The starting design was an 82-residue minibinder, set against a DUF3846 domain-containing protein from Oscillospiraceae.

Target: MRVLIVEPGQYPREADIDGSLDTLQHIVGGLIETLYPWEDRAVLICNDEGKLMGLPLNRSLEDYDIIAGTFFICGLGDEDFCSLTEAQMEHYKSKYRMPELFFKTPDGVKGKPCSPSVYRLFMGQPERQRSEAEHER

Starting design: GKNKKLNAYLSMKKMKKRLKKLMEKYKDDLSEEILEKIDDIPNMGLDEMMKLLLKVAKTLKKKGYEIDFTKFFVNFDDDDDQ

Predicted starting complex, target first:
Amino acid sequence: MRVLIVEPGQYPREADIDGSLDTLQHIVGGLIETLYPWEDRAVLICNDEGKLMGLPLNRSLEDYDIIAGTFFICGLGDEDFCSLTEAQMEHYKSKYRMPELFFKTPDGVKGKPCSPSVYRLFMGQPERQRSEAEHER
Amino acid sequence: GKNKKLNAYLSMKKMKKRLKKLMEKYKDDLSEEILEKIDDIPNMGLDEMMKLLLKVAKTLKKKGYEIDFTKFFVNFDDDDDQ
């Protein structure tokens, strides 16, 4: 199925994946969590314990949450996940195009958009997420 | 932290201290345009802070310094201000 993969510090990328639980868990680096943040027939799949594992903060989810670690977006079928449509793919690529850096402020944690090169300048490689995923391999 | 608003305030103040300390440590490597902003740090918002931090980071990296900038940013597991 065609999905949109969103990694910390990187532009989102389209991918073809199989829908097996093993594949989904490999992508997010652990047990999956499913979120339905939009009225659109799409689902956000992320690491169930991403924040507890200390995975890098990735993107703001709307204005009320922050996703830790790699996540992906797929279509929502009647009883299963499915491919994103071309329109959905372009919408979510635009929505999550820019990496974010996160700051503590008096108003809470705030994400600020930046390019992948700026992200790498400050954060380096996302090796913390890779280290946690190695335990599962 | 116990008090989320107080902890967030202390973290912002700590971030500003770290930036000032970094700039003072590498004063001889930074331009006067950059150094002139040291006295403005206490009153900076997040956007100004990020712009200044970016200029400092680019300058020091170009000069071959290896500095850990991750301490300026948040991870949910990162709680070094306790």

The binder's first helix lay along target residues Phe103 to Pro106. Its third helix reached from the target's Phe103 and Lys112, where binder Asp47 formed a salt bridge, to a target helix carrying Val118, Leu121 and Phe122. The loop that followed placed binder Phe73 and Val74 against the target strand around Phe102.

All structures and changes in binding described here were computed, not measured. Each mutant was built on, and compared with, the best design so far, called the working design. Replacements are always in the binder, and the residues they touch are always the target's.

## p.Asn7Trp/p.Ser11Gln

In the first helix, Asn7 had no stable contact and Ser11 rested on target Lys104. The mutant was predicted to be about as able to bind as the starting design. Both new side chains touched Lys104, but extra bulk beside this flexible lysine seemed to offer little. Neither was kept.

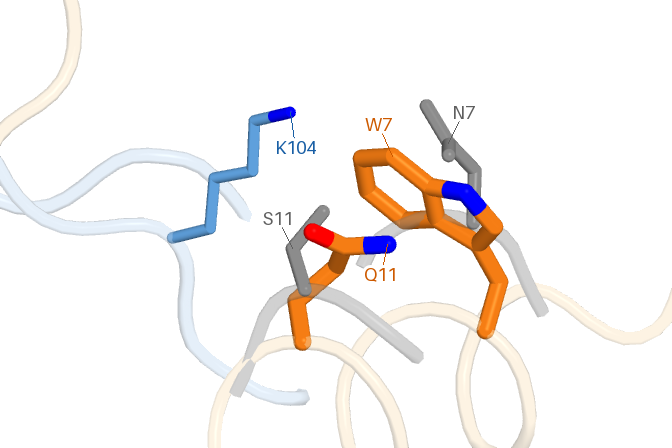
p.Asn7Trp/p.Ser11Gln beside target Lys104, with old side chains in gray, new ones in orange and target residues in blue. In every panel, a dashed line is a polar contact in that particular model; a bond that most other predictions lack is treated as absent in the text.

## p.Asn75Leu

Asn75, in the loop, only grazed target Leu57. In silico, leucine lowered affinity. The mutant had no reliable pose, so its contacts could not explain the loss, and asparagine stayed.

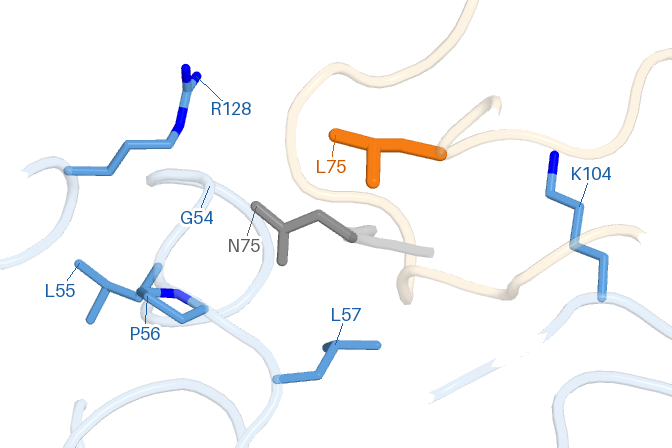
p.Asn75Leu laid onto the earlier design's pose, near target Gly54 to Leu57, Lys104 and Arg128.

## p.Met50Phe

Met50, in the third helix, lay against target Phe103. Predicted affinity improved with this replacement. The new ring kept Phe103 and also reached Leu101 and Phe122, probably filling the hydrophobic space between the target's strand and helix more fully. This became the working design.

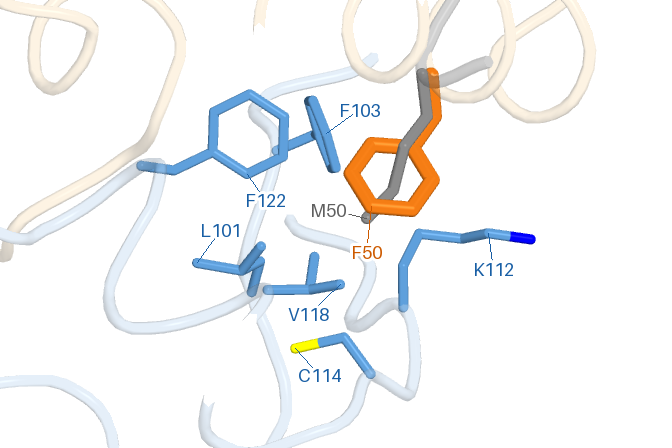
p.Met50Phe among target Leu101, Phe103, Lys112, Cys114, Val118 and Phe122.

## p.Phe76Ser

The loop's Phe76 leaned on target Lys51 and Leu57. Adding p.Phe76Ser was expected to make binding tighter. Serine only brushed Gly54, Leu55 and Leu57, so the contacts gave no obvious reason, though a small polar residue may have let the loop settle more easily. Ser76 was carried forward.

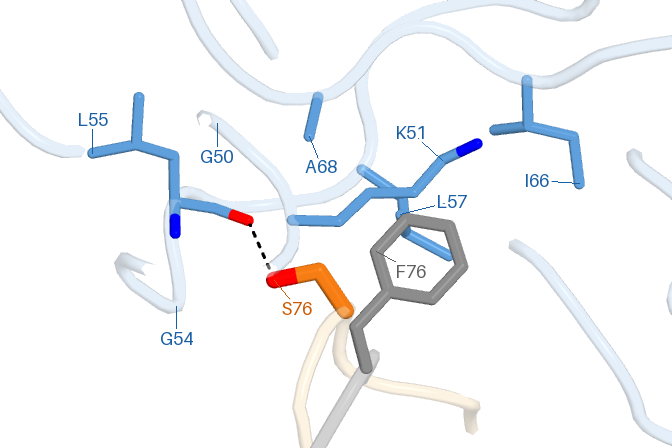
p.Phe76Ser near target Lys51, Gly54, Leu55 and Leu57.

## p.Ala8Glu/p.Asp81Glu

Ala8, in the first helix, touched target Pro106, while Asp81 in the tail had no lasting partner. The modelled mutant was about as able to bind as the working design. Glu8 skimmed Lys104 and Glu81 stayed free, suggesting that both positions were peripheral. The pair was dropped.

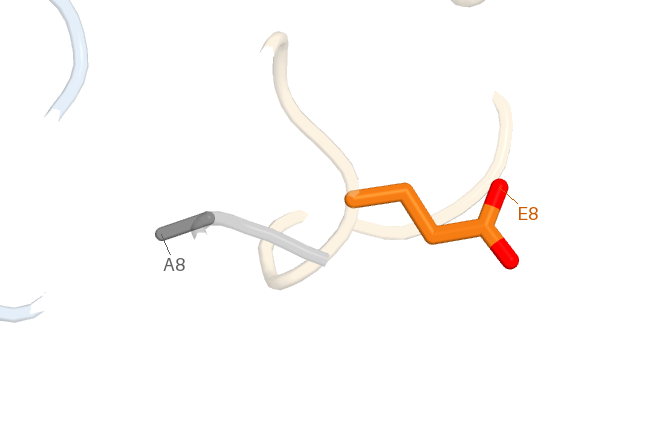
p.Ala8Glu with the old binder laid onto the new pose and no target residue close enough to draw.

## p.Ala57Val

Ala57, in the third helix, sat against target Leu121 and Phe122. In silico, valine lowered affinity sharply. It touched the same residues, so the likely problem was fit: a branched side chain may have crowded a spot sized for a methyl group, and valine is also less comfortable in a helix. Alanine stayed.

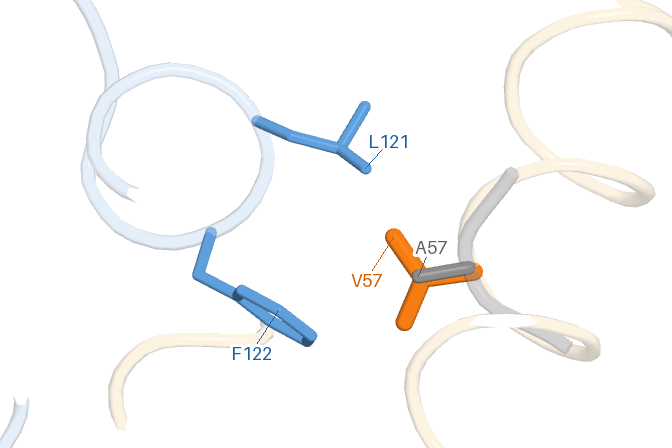
p.Ala57Val against target Leu121 and Phe122.

## p.Asp77Pro

Asp77, in the loop, made glancing contact with target Lys51. Predicted affinity was maintained with proline. Its ring rested on Leu57, perhaps trading one minor contact for another, and it was not adopted.

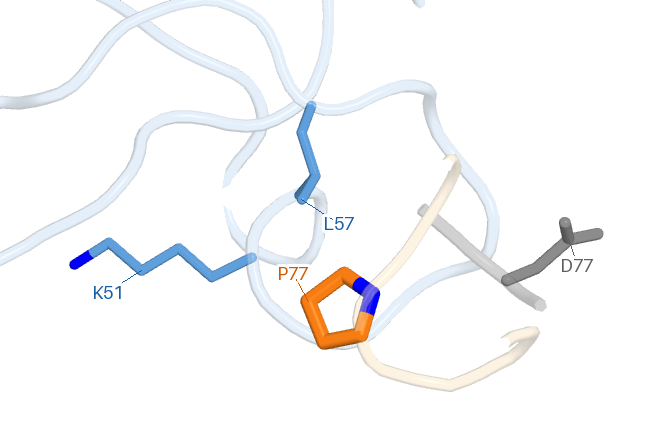
p.Asp77Pro near target Lys51 and Leu57, with the old binder laid onto the new pose.

## p.Phe69Met

The loop's Phe69 lay against target Phe122. Putting methionine there was expected to weaken binding. It still reached Phe122, but a flexible chain probably matched that aromatic surface less well than a flat ring. The working design was unchanged.

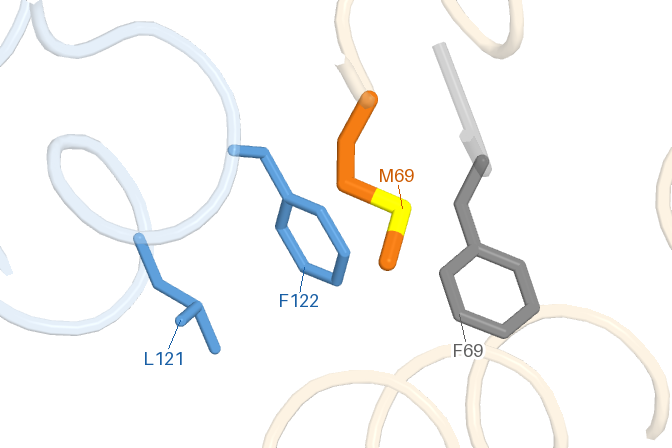
p.Phe69Met beside target Leu121 and Phe122.

## p.Val74Glu

Val74 nestled among target Leu57, Phe102, Phe103, Lys104 and Val109, and its backbone hydrogen-bonded to that of Phe102. The glutamate mutant was predicted to be far less able to bind.

Glu74 held no stable contact, and the pose shifted. Binder Leu10 took over the backbone bond to Phe102, while binder Phe50 and Ala57 lost Phe122. The largely hydrophobic site apparently could not accommodate a charge, and valine was retained.

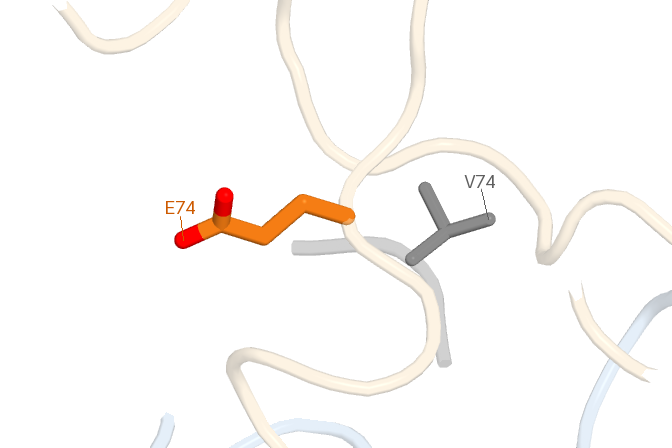
p.Val74Glu with the old binder laid onto the new pose and no target residue near enough to show.

## p.Ser11Ala/p.Met49Phe/p.Lys58Leu

Ser11 rested on target Lys104. In the third helix, Met49 had no regular partner and Lys58 just reached target Leu121. In silico, the combination raised affinity.

Ala11 kept Lys104, Phe49 gained Phe103, and Leu58 settled onto Leu121. Broader hydrophobic coverage was a plausible cause, though this mutant could not separate the contributions. All three entered the working design.

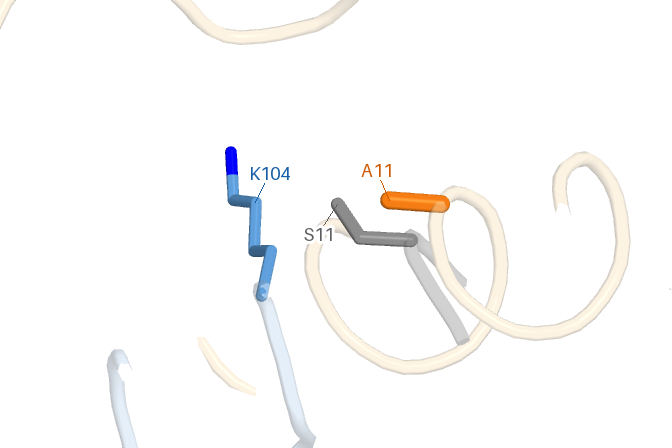
p.Ser11Ala beside target Lys104.

## p.Phe73Tyr

Phe73, in the loop, was surrounded by target Leu101, Phe103, Phe122 and Met123. Predicted affinity worsened greatly with tyrosine. The new ring kept Phe122 and Met123 but lost the strand residues, while binder Phe49 lost Phe103 and binder Phe50 lost Phe122. The pocket probably had neither room nor a hydrogen-bond partner for the hydroxyl. Phenylalanine stayed.

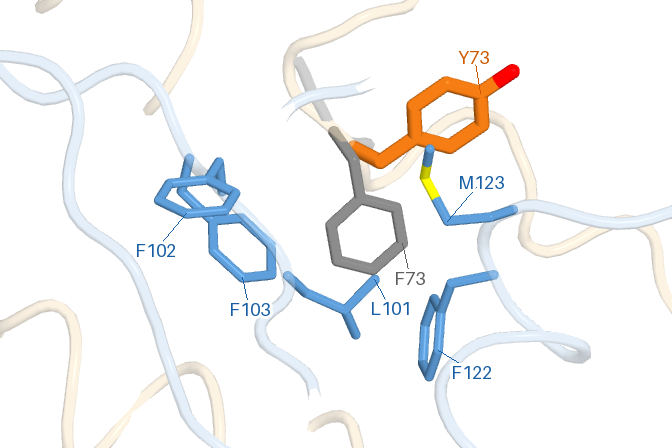
p.Phe73Tyr among target Leu101, Phe102, Phe103, Phe122 and Met123.

## p.Phe49Asn

Phe49 covered target Phe103. Replacing it with asparagine was expected to make binding weaker. The short polar side chain made no lasting contact, which suggested that the ring had been doing useful work in the earlier triple mutant. Phe49 was kept.

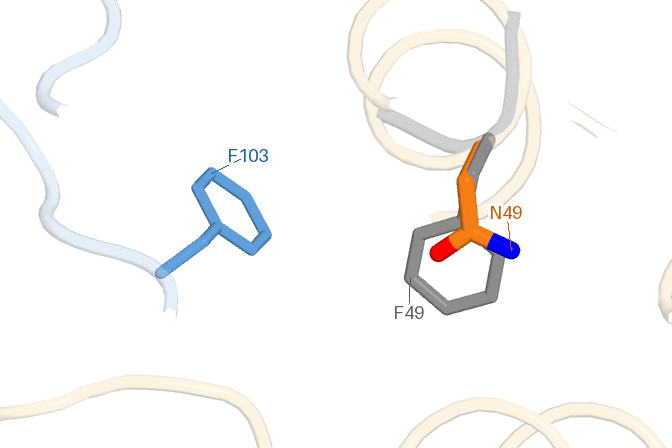
p.Phe49Asn next to target Phe103.

## p.Met15Lys/p.Glu66Ala

Met15, in the first helix, touched target Phe103, and the loop's Glu66 touched target Pro126. The modelled mutant was less able to bind. Neither new residue held a contact, and binder Met12 also lost Pro106, although binder Ala8 gained Thr105. Swapping a hydrophobic neighbor of Phe103 for a charge may have hurt, but so may shortening Glu66. Both replacements were discarded.

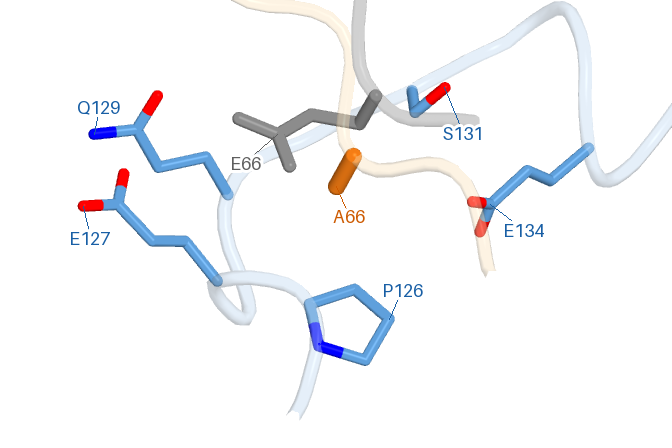
p.Glu66Ala near target Pro126, Glu127, Gln129, Ser131 and Glu134.

## p.Phe69Tyr/p.Asn75Leu

Phe69 lay on target Phe122. By now, Asn75 touched target Met123 and made a backbone hydrogen bond to target Leu57. In silico, the pair raised affinity and became part of the working design.

Both new residues kept those contacts, while binder Thr70 lost Met123. Tyrosine preserved the ring at position 69, and leucine plausibly suited the nonpolar Met123. Yet p.Asn75Leu alone had been unfavorable in the starting design, so the gain could have come from tyrosine, from the loop's altered surroundings, or from both.

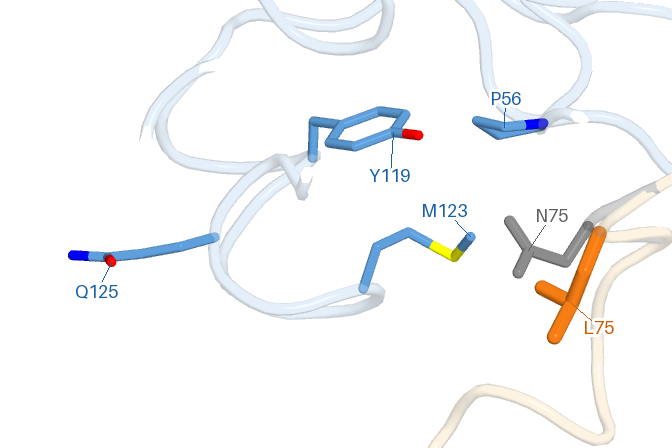
p.Asn75Leu near target Pro56, Tyr119, Met123 and Gln125.

## p.Leu54Val/p.Asp77Glu

Leu54, in the third helix, lay against target Val118 and Phe122, and Asp77 now rested on target Lys51. Predicted affinity was maintained. Both replacements preserved their partners, presumably because the chemistry changed little. Binder Phe50 gained Cys114 while binder Phe73 lost Met123, and the pair was not kept.

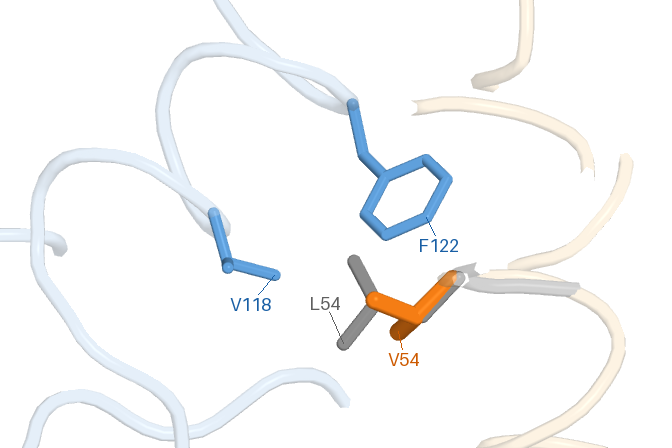
p.Leu54Val by target Val118 and Phe122, with the old binder laid onto the new pose.

## p.Leu58Ala

Leu58 sat on target Leu121. Trimming it to alanine was expected to leave binding about the same. Alanine scarcely reached Leu121, so that contact seemed dispensable and an unlikely main source of the triple mutant's gain. Leucine remained.

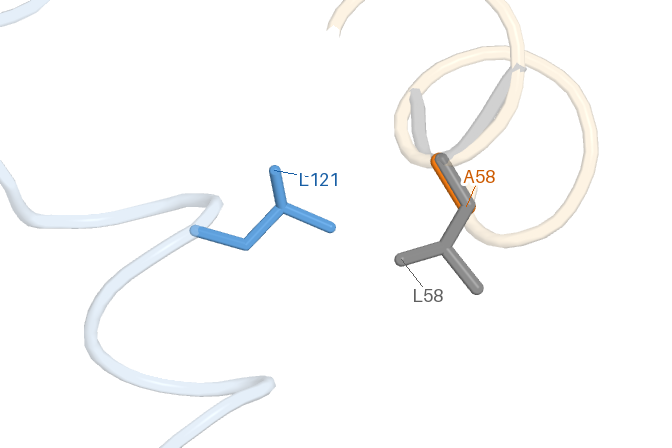
p.Leu58Ala near target Leu121, with the old binder laid onto the new pose.

## p.Tyr9Lys/p.Lys62Glu

Tyr9, in the first helix, touched target Pro106, while Lys62 in the third had no stable partner. The mutant was predicted to be about as able to bind. Lys9 still met Pro106 and Glu62 remained free, though binder Phe73 lost Met123. Both sites were probably exposed enough to take these charges, but neither replacement was adopted.

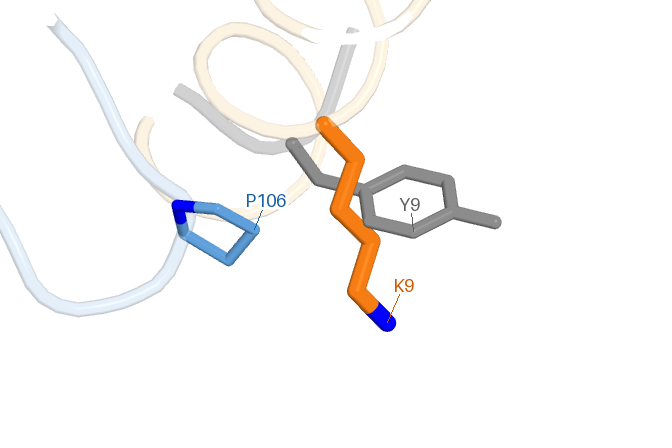
p.Tyr9Lys beside target Pro106.

## p.Tyr9Glu

Tyr9 again began against target Pro106. In silico, glutamate did not appreciably alter affinity. It kept the contact, as lysine had, suggesting that neither a ring nor a particular charge mattered here. Tyrosine stayed.

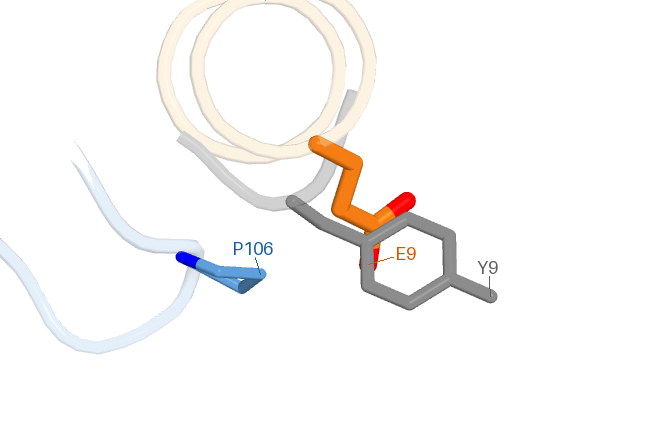
p.Tyr9Glu beside target Pro106.

## The final design and what the target wants

The best design carried p.Ser11Ala/p.Met49Phe/p.Met50Phe/p.Lys58Leu/p.Phe69Tyr/p.Asn75Leu/p.Phe76Ser. It was predicted to bind far better than the starting design, with a confidently modelled interface.

Final design: GKNKKLNAYLAMKKMKKRLKKLMEKYKDDLSEEILEKIDDIPNMGLDEFFKLLLKVALTLKKKGYEIDYTKFFVLSDDDDDQ

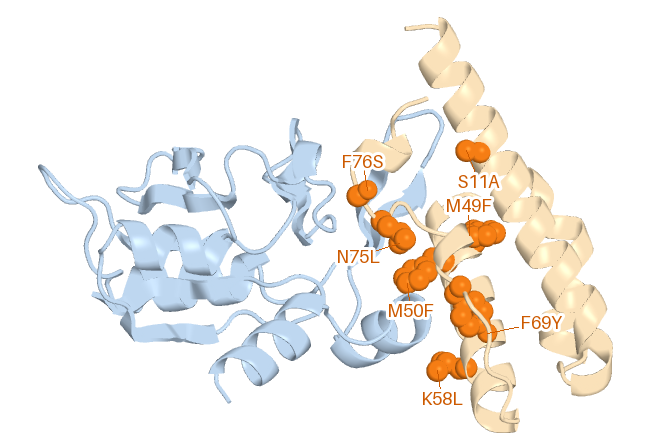
The final complex, with the target in pale blue, the binder in pale orange and side chains that differ from the start as orange spheres.

The predictions favored close hydrophobic coverage of the target's Leu101, Phe103 and Phe122. On the binder, that meant phenylalanine at 49, 50 and 73, an aromatic ring at 69, and a small alanine at 57. Binder Val74 appeared to anchor the loop, with a nonpolar side chain and a backbone bond to target Phe102. Binder Met15, and the salt bridge from binder Asp47 to target Lys112, remained in the final interface, though neither was tested alone.

Farther along the binder's loop, the models preferred serine to phenylalanine at 76, while leucine at 75 was favored only alongside Tyr69 in a later design. Binder positions 7, 8, 9, 11, 58, 62, 77 and 81 looked tolerant of the replacements tried, and 54 accepted a smaller hydrophobic residue.

The predictions argued most strongly against a charge at binder position 74, a hydroxyl on the ring at 73 and a branched side chain at 57, and also against giving up the rings at 49 or 69.